A phenylalanine stands near one end of the binding site on this target, a bacterial sensor histidine kinase, in a largely helical surface where nonpolar side chains lie beside charged ones. The binder is an 86-residue minibinder that lays two helices against it. All structures and binding effects described here come from prediction rather than measurement.

Target sequence: PEQRAVFASARVMLQNNIRTLRAMTSELYPPDLEELGLKASIMRLEAPLVERGIAFTVEIPDKLELDRDRTALVYRVAREALVNATKHSLAQSVAIRIEQSGPRTQITVADDGMGFDPDEPRPEGHFGLRILGDTIHQAGGILELRSKPGAGTTVTATFGAPSSDR

Starting binder: GAAMDMLIVAIILAIADALETLAQKLYKYYKRQIELDREYGGDDPEAQEMIRKNQRKVAATEGVFASVAQIRQMMKDFVDAMRAAQ

This is the structural model for those sequences.
């Protein structure tokens, strides 16, 4: 009987560990994205922009096939680029376009804000996108930033075919 | 019986090992995010807030490491006690 109590105690400890780790992984892949899907989740990003008078255009294919990890990364690109457009660039319009051609998926987020000099050693206000770029690179994708003072900013993330094709 | 108990121990330890592995990956991920926030964000208040949030994530994984170590000790003590009774 006392022997069996140790199994119950271990079970509770394991359950607590699972709860802790699940909460952390849910922040990396938000439950709304899992329940609503990518298109609906991106459309929800529009509401704060509209409230601020920022025009928002979204082009997403009717059929978009992405695995769970790439879906989360595409969503993060959209969110981070929109934050930068609203916070740092004084943009009046933002356009999101997702394209899928064969095995490749590309998301482009373009704004008409102030832009910046990408050759500047420390471009202020864009650290979130640089961190995301490292994450995308580790996942086998490429994140590119194109910007010019006075000409807005374009963020492009590109993912190729799944790596299991060989 | 004793065979069932050893099976339960093995399952508990296997789950603990899997949770530790996940916690290690999360630990490394959030440690890396803190390094990047410091490198690129400097004294920016939003970067400092992100660092604090990520530090809490690192602390949570350290709690999982401690919990797994305790589970391992509990299973060792159980097996030792069972073997001593044979």
């Amino acid at each position: 009987p006392e022997q069996r109590a140790v199994f119950a105690s271990a079970r509770v400890m394991l359950q607590n560990n699972i709860r802790t780790l699940r909460a952390m992984t849910s922040e990396l892949y938000p439950p709304d994205l899992e329940e609503l899907g990518l298109k609906a989740s991106i459309m929800r990003l529009e509401a704060p922009l509209v409230e601020r008078g920022i025009a928002f255009t979204v082009e997403i294919p009717d059929k978009l096939e992405l695995d769970r990890d790439r879906t989360a990364l595409v969503y993060r690109v959209a969110r981070e680029a929109l934050v930068n457009a609203t916070k740092h660039s004084l943009a009046q319009s933002v356009a999101i376009r997702i394209e899928q051609s064969g095995p490749r998926t590309q998301i482009t987020v373009a704004d008409d804000g102030m832009g910046f000099d990408p050759d500047e050693p420390r471009p202020e206000g864009h650290f979130g996108l640089r961190i995301l770029g490292d994450t995308i690179h580790q996942a086998g994708g490429i994140l590119e930033l194109r910007s010019k003072p006075g000409a807005g900013t374009t963020v492009t993330a590109t993912f190729g075919a799944p790596s299991s094709d060989r | 019986g004793a065979a069932m108990d050893m099976l339960i121990v093995a399952i508990i330890l296997a789950i603990a090992d899997a949770l530790e592995t996940l916690a290690q990956k999360l630990y490394k991920y959030y440690k890396r995010q803190i390094e990047l926030d410091r490198e690129y964000g400097g004294d920016d208040p939003e970067a400092q807030e992100m660092i604090r949030k990520n530090q809490r994530k690192v602390a949570a994984t350290e709690g999982v490491f401690a919990s797994v170590a305790q589970i391992r000790q509990m299973m060792k003590d159980f097996v030792d006690a069972m073997r001593a009774a044979q």

Every mutation is in the binder, and each mutant is compared with the parent, the best design up to that point.

## Mutant 1

Ile8Gln, Leu26Phe and Tyr29His together leave the binder no more or less sticky in the prediction. Gln8 adds a hydrogen bond to target Arg11, and Phe26 extends beyond target Met24 and Thr25 to Leu21 and Leu28. His29, however, largely withdraws from Leu28, so gains and losses may cancel. The parent stays.

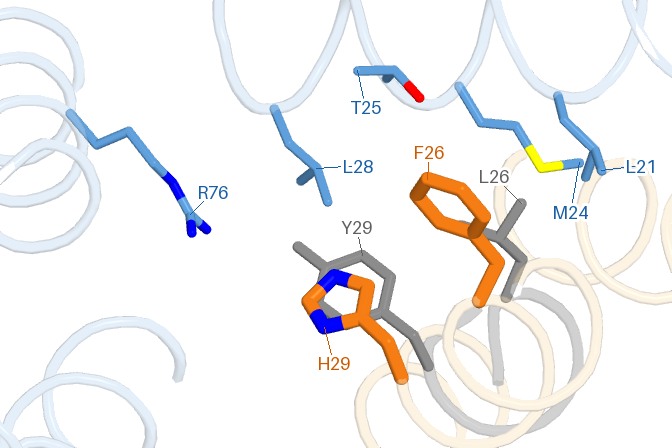
Leu26Phe and Tyr29His near target Met24, Thr25 and Leu28, with old side chains gray, new ones orange and target residues blue. Here and below, any dashes link polar atoms that lie close in one sampled model; the discussion ignores those that don't recur across predictions.

## Mutant 2

Ala16Gly with Asp44Asn does not alter predicted binding appreciably, and neither is kept. Position 16 only grazes target Leu14 either way. In the binder's loop, Asn44 newly meets target Glu124 and hydrogen-bonds to the Pro123 backbone, without evident benefit.

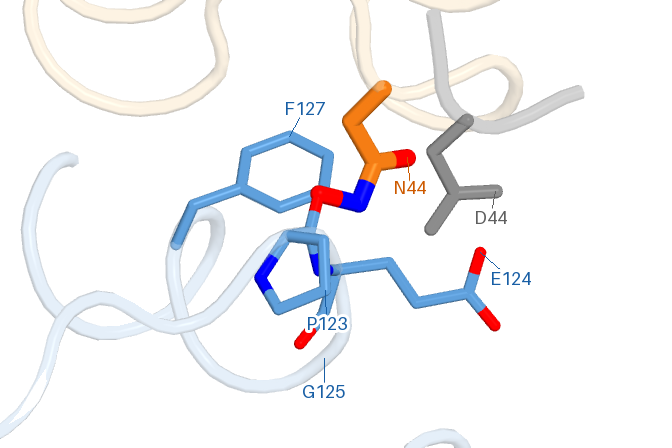
Asp44Asn beside target Pro123, Glu124 and Phe127.

## Mutant 3

The computed effect of Ala2Pro, Asp37Tyr and Tyr40Trp is favorable, and this mutant becomes the parent. Asp37 scarcely reached target Phe127 and Ile131, whereas Tyr37 packs against both. Trp40 keeps target Arg130 and exchanges Phe127 for Ile131. Position 2 makes no lasting contact, so aromatic cover of this nonpolar patch is the likeliest explanation.

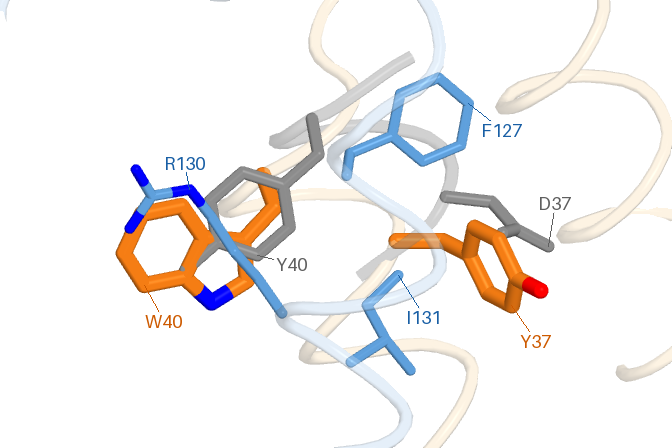
Asp37Tyr and Tyr40Trp with target Phe127, Arg130 and Ile131.

## Mutant 4

Asp5Glu, Leu19Met and Val64Met leave modelled stickiness about the same, and the parent is retained. Glu5 repeats the contacts of aspartate. Met19 additionally reaches target Leu14 and Asn17, and Met64 reaches target Thr20, but binder Leu22, Ala23 and Met74 each lose some packing.

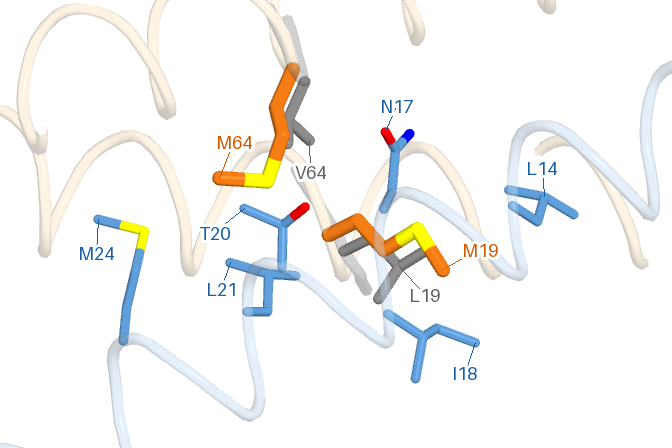
Leu19Met and Val64Met around target Leu14, Asn17, Thr20 and Leu21.

## Mutant 5

Leu26Phe with Glu35Lys boosts predicted binding, and both pass into the new parent. The ring retains target Met24 and Thr25 and adds Leu28, plausibly filling this surface better than leucine. Position 35 has no stable contact, though its charge reversal could contribute. Mutant 1 may have masked the ring's benefit through its other mutations.

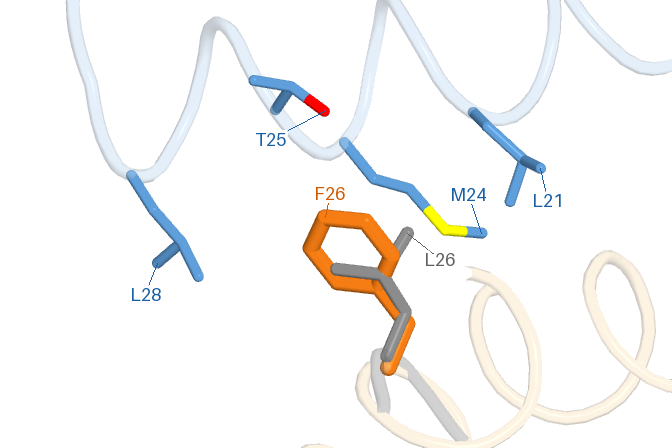
Leu26Phe against target Met24, Thr25 and Leu28.

## Mutant 6

For Leu36Gln with Glu46Leu, the predicted effect is strongly unfavorable, and both are discarded. Gln36 places a polar amide against target Ile131 and loses leucine's packing on Asp134. Leu46 gives up the salt bridge to target Lys87 and rests on Glu124. Either change could be responsible.

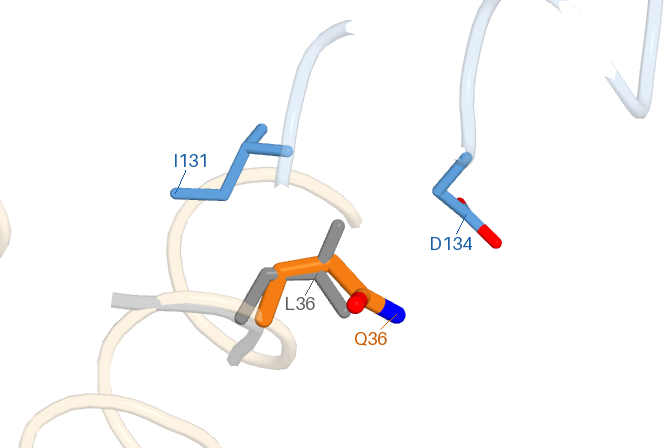
Leu36Gln beside target Ile131 and Asp134.

## Mutant 7

Asp5Lys and Phe26Val render the binder less sticky in the model, so the parent stands. Lys5 leaves target Phe7 to hydrogen-bond with Gln3. Val26 keeps only target Met24, apparently being too short to reach Thr25 and Leu28.

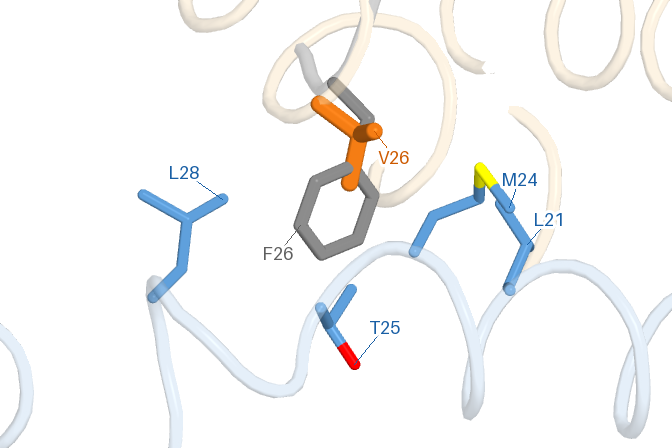
Phe26Val near target Met24, Thr25 and Leu28.

## Mutant 8

Ala16Leu with Phe26Val reduces predicted binding and is not kept. Leu16 now packs against target Leu14, but Val26 again loses target Thr25 and Leu28. A similar decline with a different companion mutation points toward the missing ring.

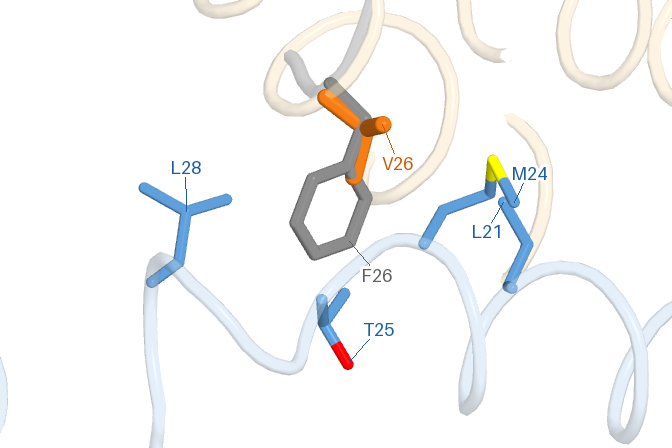
Phe26Val with target Leu21, Met24, Thr25 and Leu28.

## Mutant 9

The modelled effect of Ala23Ser, Arg32His and Phe78Glu is unfavorable, and the parent remains. Ser23 still touches target Leu21. His32 replaces the salt bridge to target Asp134 with hydrogen bonds to Asp134 and Gln138. Glu78 loses target Phe7 and puts a charge beside Val6. The lost ion pair and aromatic packing are both plausible causes.

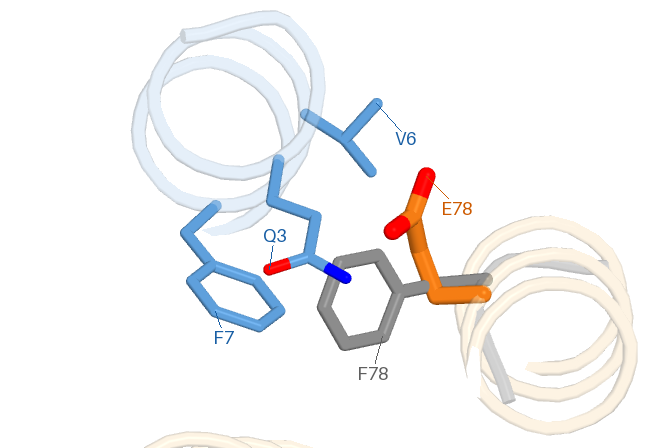
Phe78Glu beside target Gln3, Val6 and Phe7.

## Mutant 10

Tyr29Phe, Gln33Phe and Ile71Tyr make the binder less sticky by prediction, and none is adopted. Phe29 keeps target Leu28 but lacks the hydroxyl that bonded to Arg76. Phe33 gains packing on target Ile131. Tyr71 stays on target Met13 and Leu14, adding hydrogen bonds to their backbone and to Asn17. These gains may not repay the lost bond or the accommodation of bulkier rings.

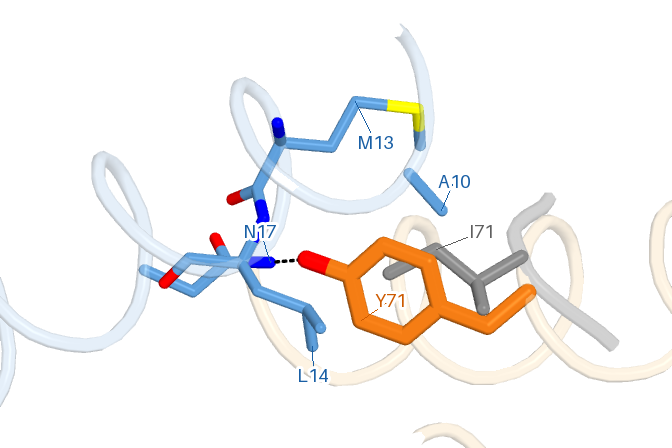
Ile71Tyr near target Met13, Leu14 and Asn17.

## Mutant 11

Asp5His, Phe26Glu and Gln33Gly sharply reduce computed binding and are dropped. His5 adds target Gln3 to its Phe7 contact, while position 33 remains marginal to the interface. Glu26 retains only target Met24. A carboxylate on this largely nonpolar surface is probably costly, and Gly33 may also destabilize the binder's first helix.

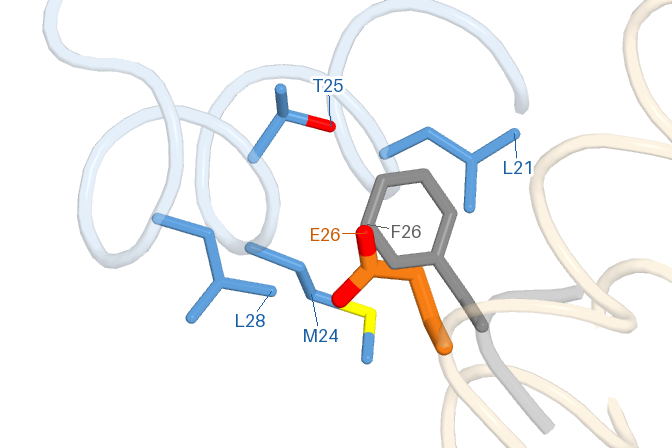
Phe26Glu near target Met24, Thr25 and Leu28.

## Mutant 12

Lys57Ile with Ile71Leu is roughly neutral for predicted binding, leaving the parent in place. Ile57 keeps target Met24 but forfeits the salt bridge to Glu27. Leu71 adds target Ala10 to Met13 and Leu14. The bridge is either dispensable or offset by gains elsewhere.

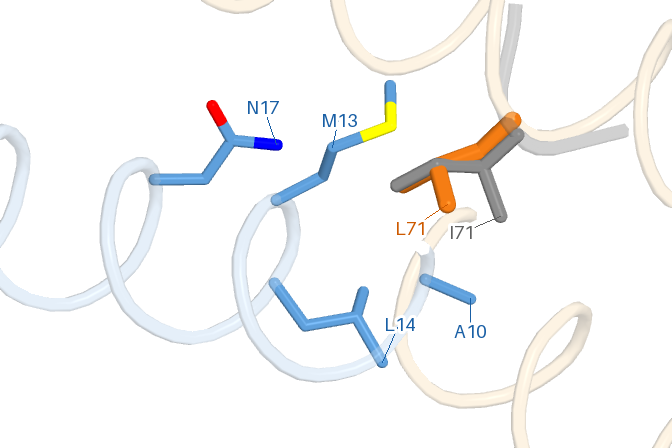
Ile71Leu against target Ala10, Met13 and Leu14.

## Mutant 13

Ile8Val and Val64Asn leave the binder about as sticky in the model, and neither is retained. Val8 still packs on target Phe7. Asn64 keeps target Leu21 but loses Asn17 and Thr20, suggesting that those contacts contribute little.

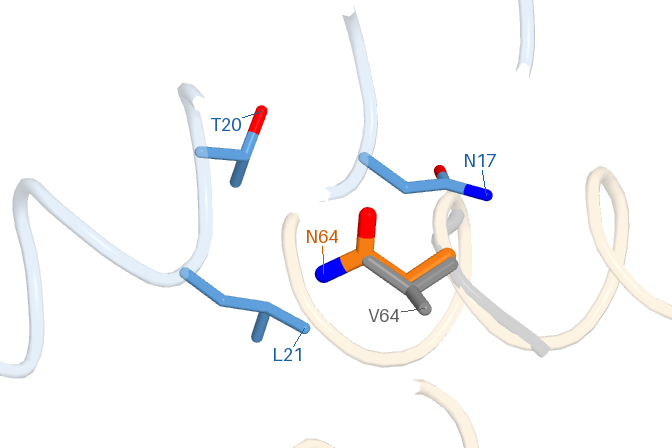
Val64Asn near target Asn17, Thr20 and Leu21.

## Mutant 14

Tyr37Trp with Ala47Tyr lowers predicted binding, so the parent is unchanged. Trp37 holds target Ile131 but loses Phe127, as does binder Asp44. Tyr47 packs on that phenylalanine, as alanine already did. The larger rings may crowd one another there.

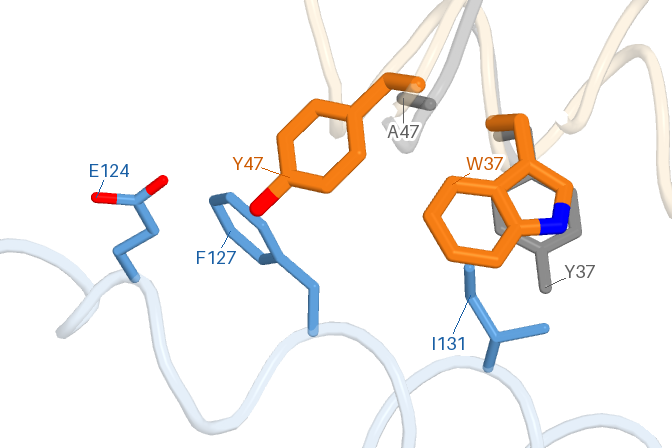
Tyr37Trp and Ala47Tyr around target Phe127 and Ile131.

## Mutant 15

The computed effect of Asp5Phe, Leu19Tyr and Glu46Gln is about neutral, and none is carried forward. Phe5 adds target Gln3, and Tyr19 adds target Leu14 and Asn17, while binder Ile12, Ala23 and Val64 lose some packing. Gln46 abandons the salt bridge to target Lys87. That tolerance hints, without proof, that Leu36Gln is the costlier mutation in mutant 6.

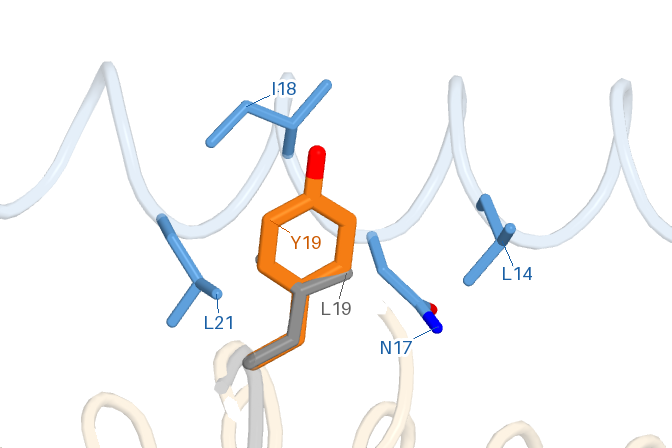
Leu19Tyr among target Leu14, Asn17, Ile18 and Leu21.

## The resulting binder

The best design is mutant 5, which carries Ala2Pro, Leu26Phe, Glu35Lys, Asp37Tyr and Tyr40Trp. It is predicted to bind far better than the starting binder, with a confidently modelled interface.

Final binder: GPAMDMLIVAIILAIADALETLAQKFYKYYKRQIKLYREWGGDDPEAQEMIRKNQRKVAATEGVFASVAQIRQMMKDFVDAMRAAQ

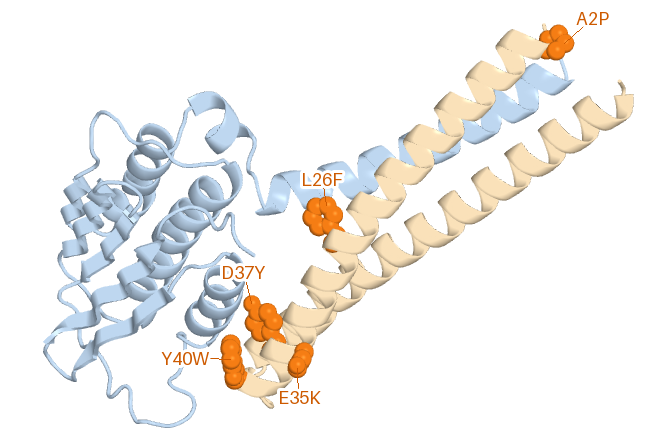
The whole final complex, with the target pale blue, the binder pale orange and side chains that differ from the start as orange spheres.

The predictions favor aromatic side chains fitted to the target's nonpolar patches, although every mutant combines several changes. The best-supported choice is binder Phe26 across target Met24, Thr25 and Leu28. Binder Tyr37 and Trp40, with Leu36 and a small residue at 47, cover the patch around target Phe127 and Ile131. Binder Ile12 and Phe78 pack on target Phe7, and an aliphatic residue at 71 suits target Met13 and Leu14. Among polar contacts, binder Arg32 with target Asp134 and binder Tyr29 with target Arg76 appear worth preserving.

Binder positions 8, 19 and 64 seem tolerant, as do the salt bridges from 46 and 57. The predictions argue against small or acidic residues at 26 and, less certainly, against polar replacements at 36 and 78 or further bulk at 37, 47 and 71.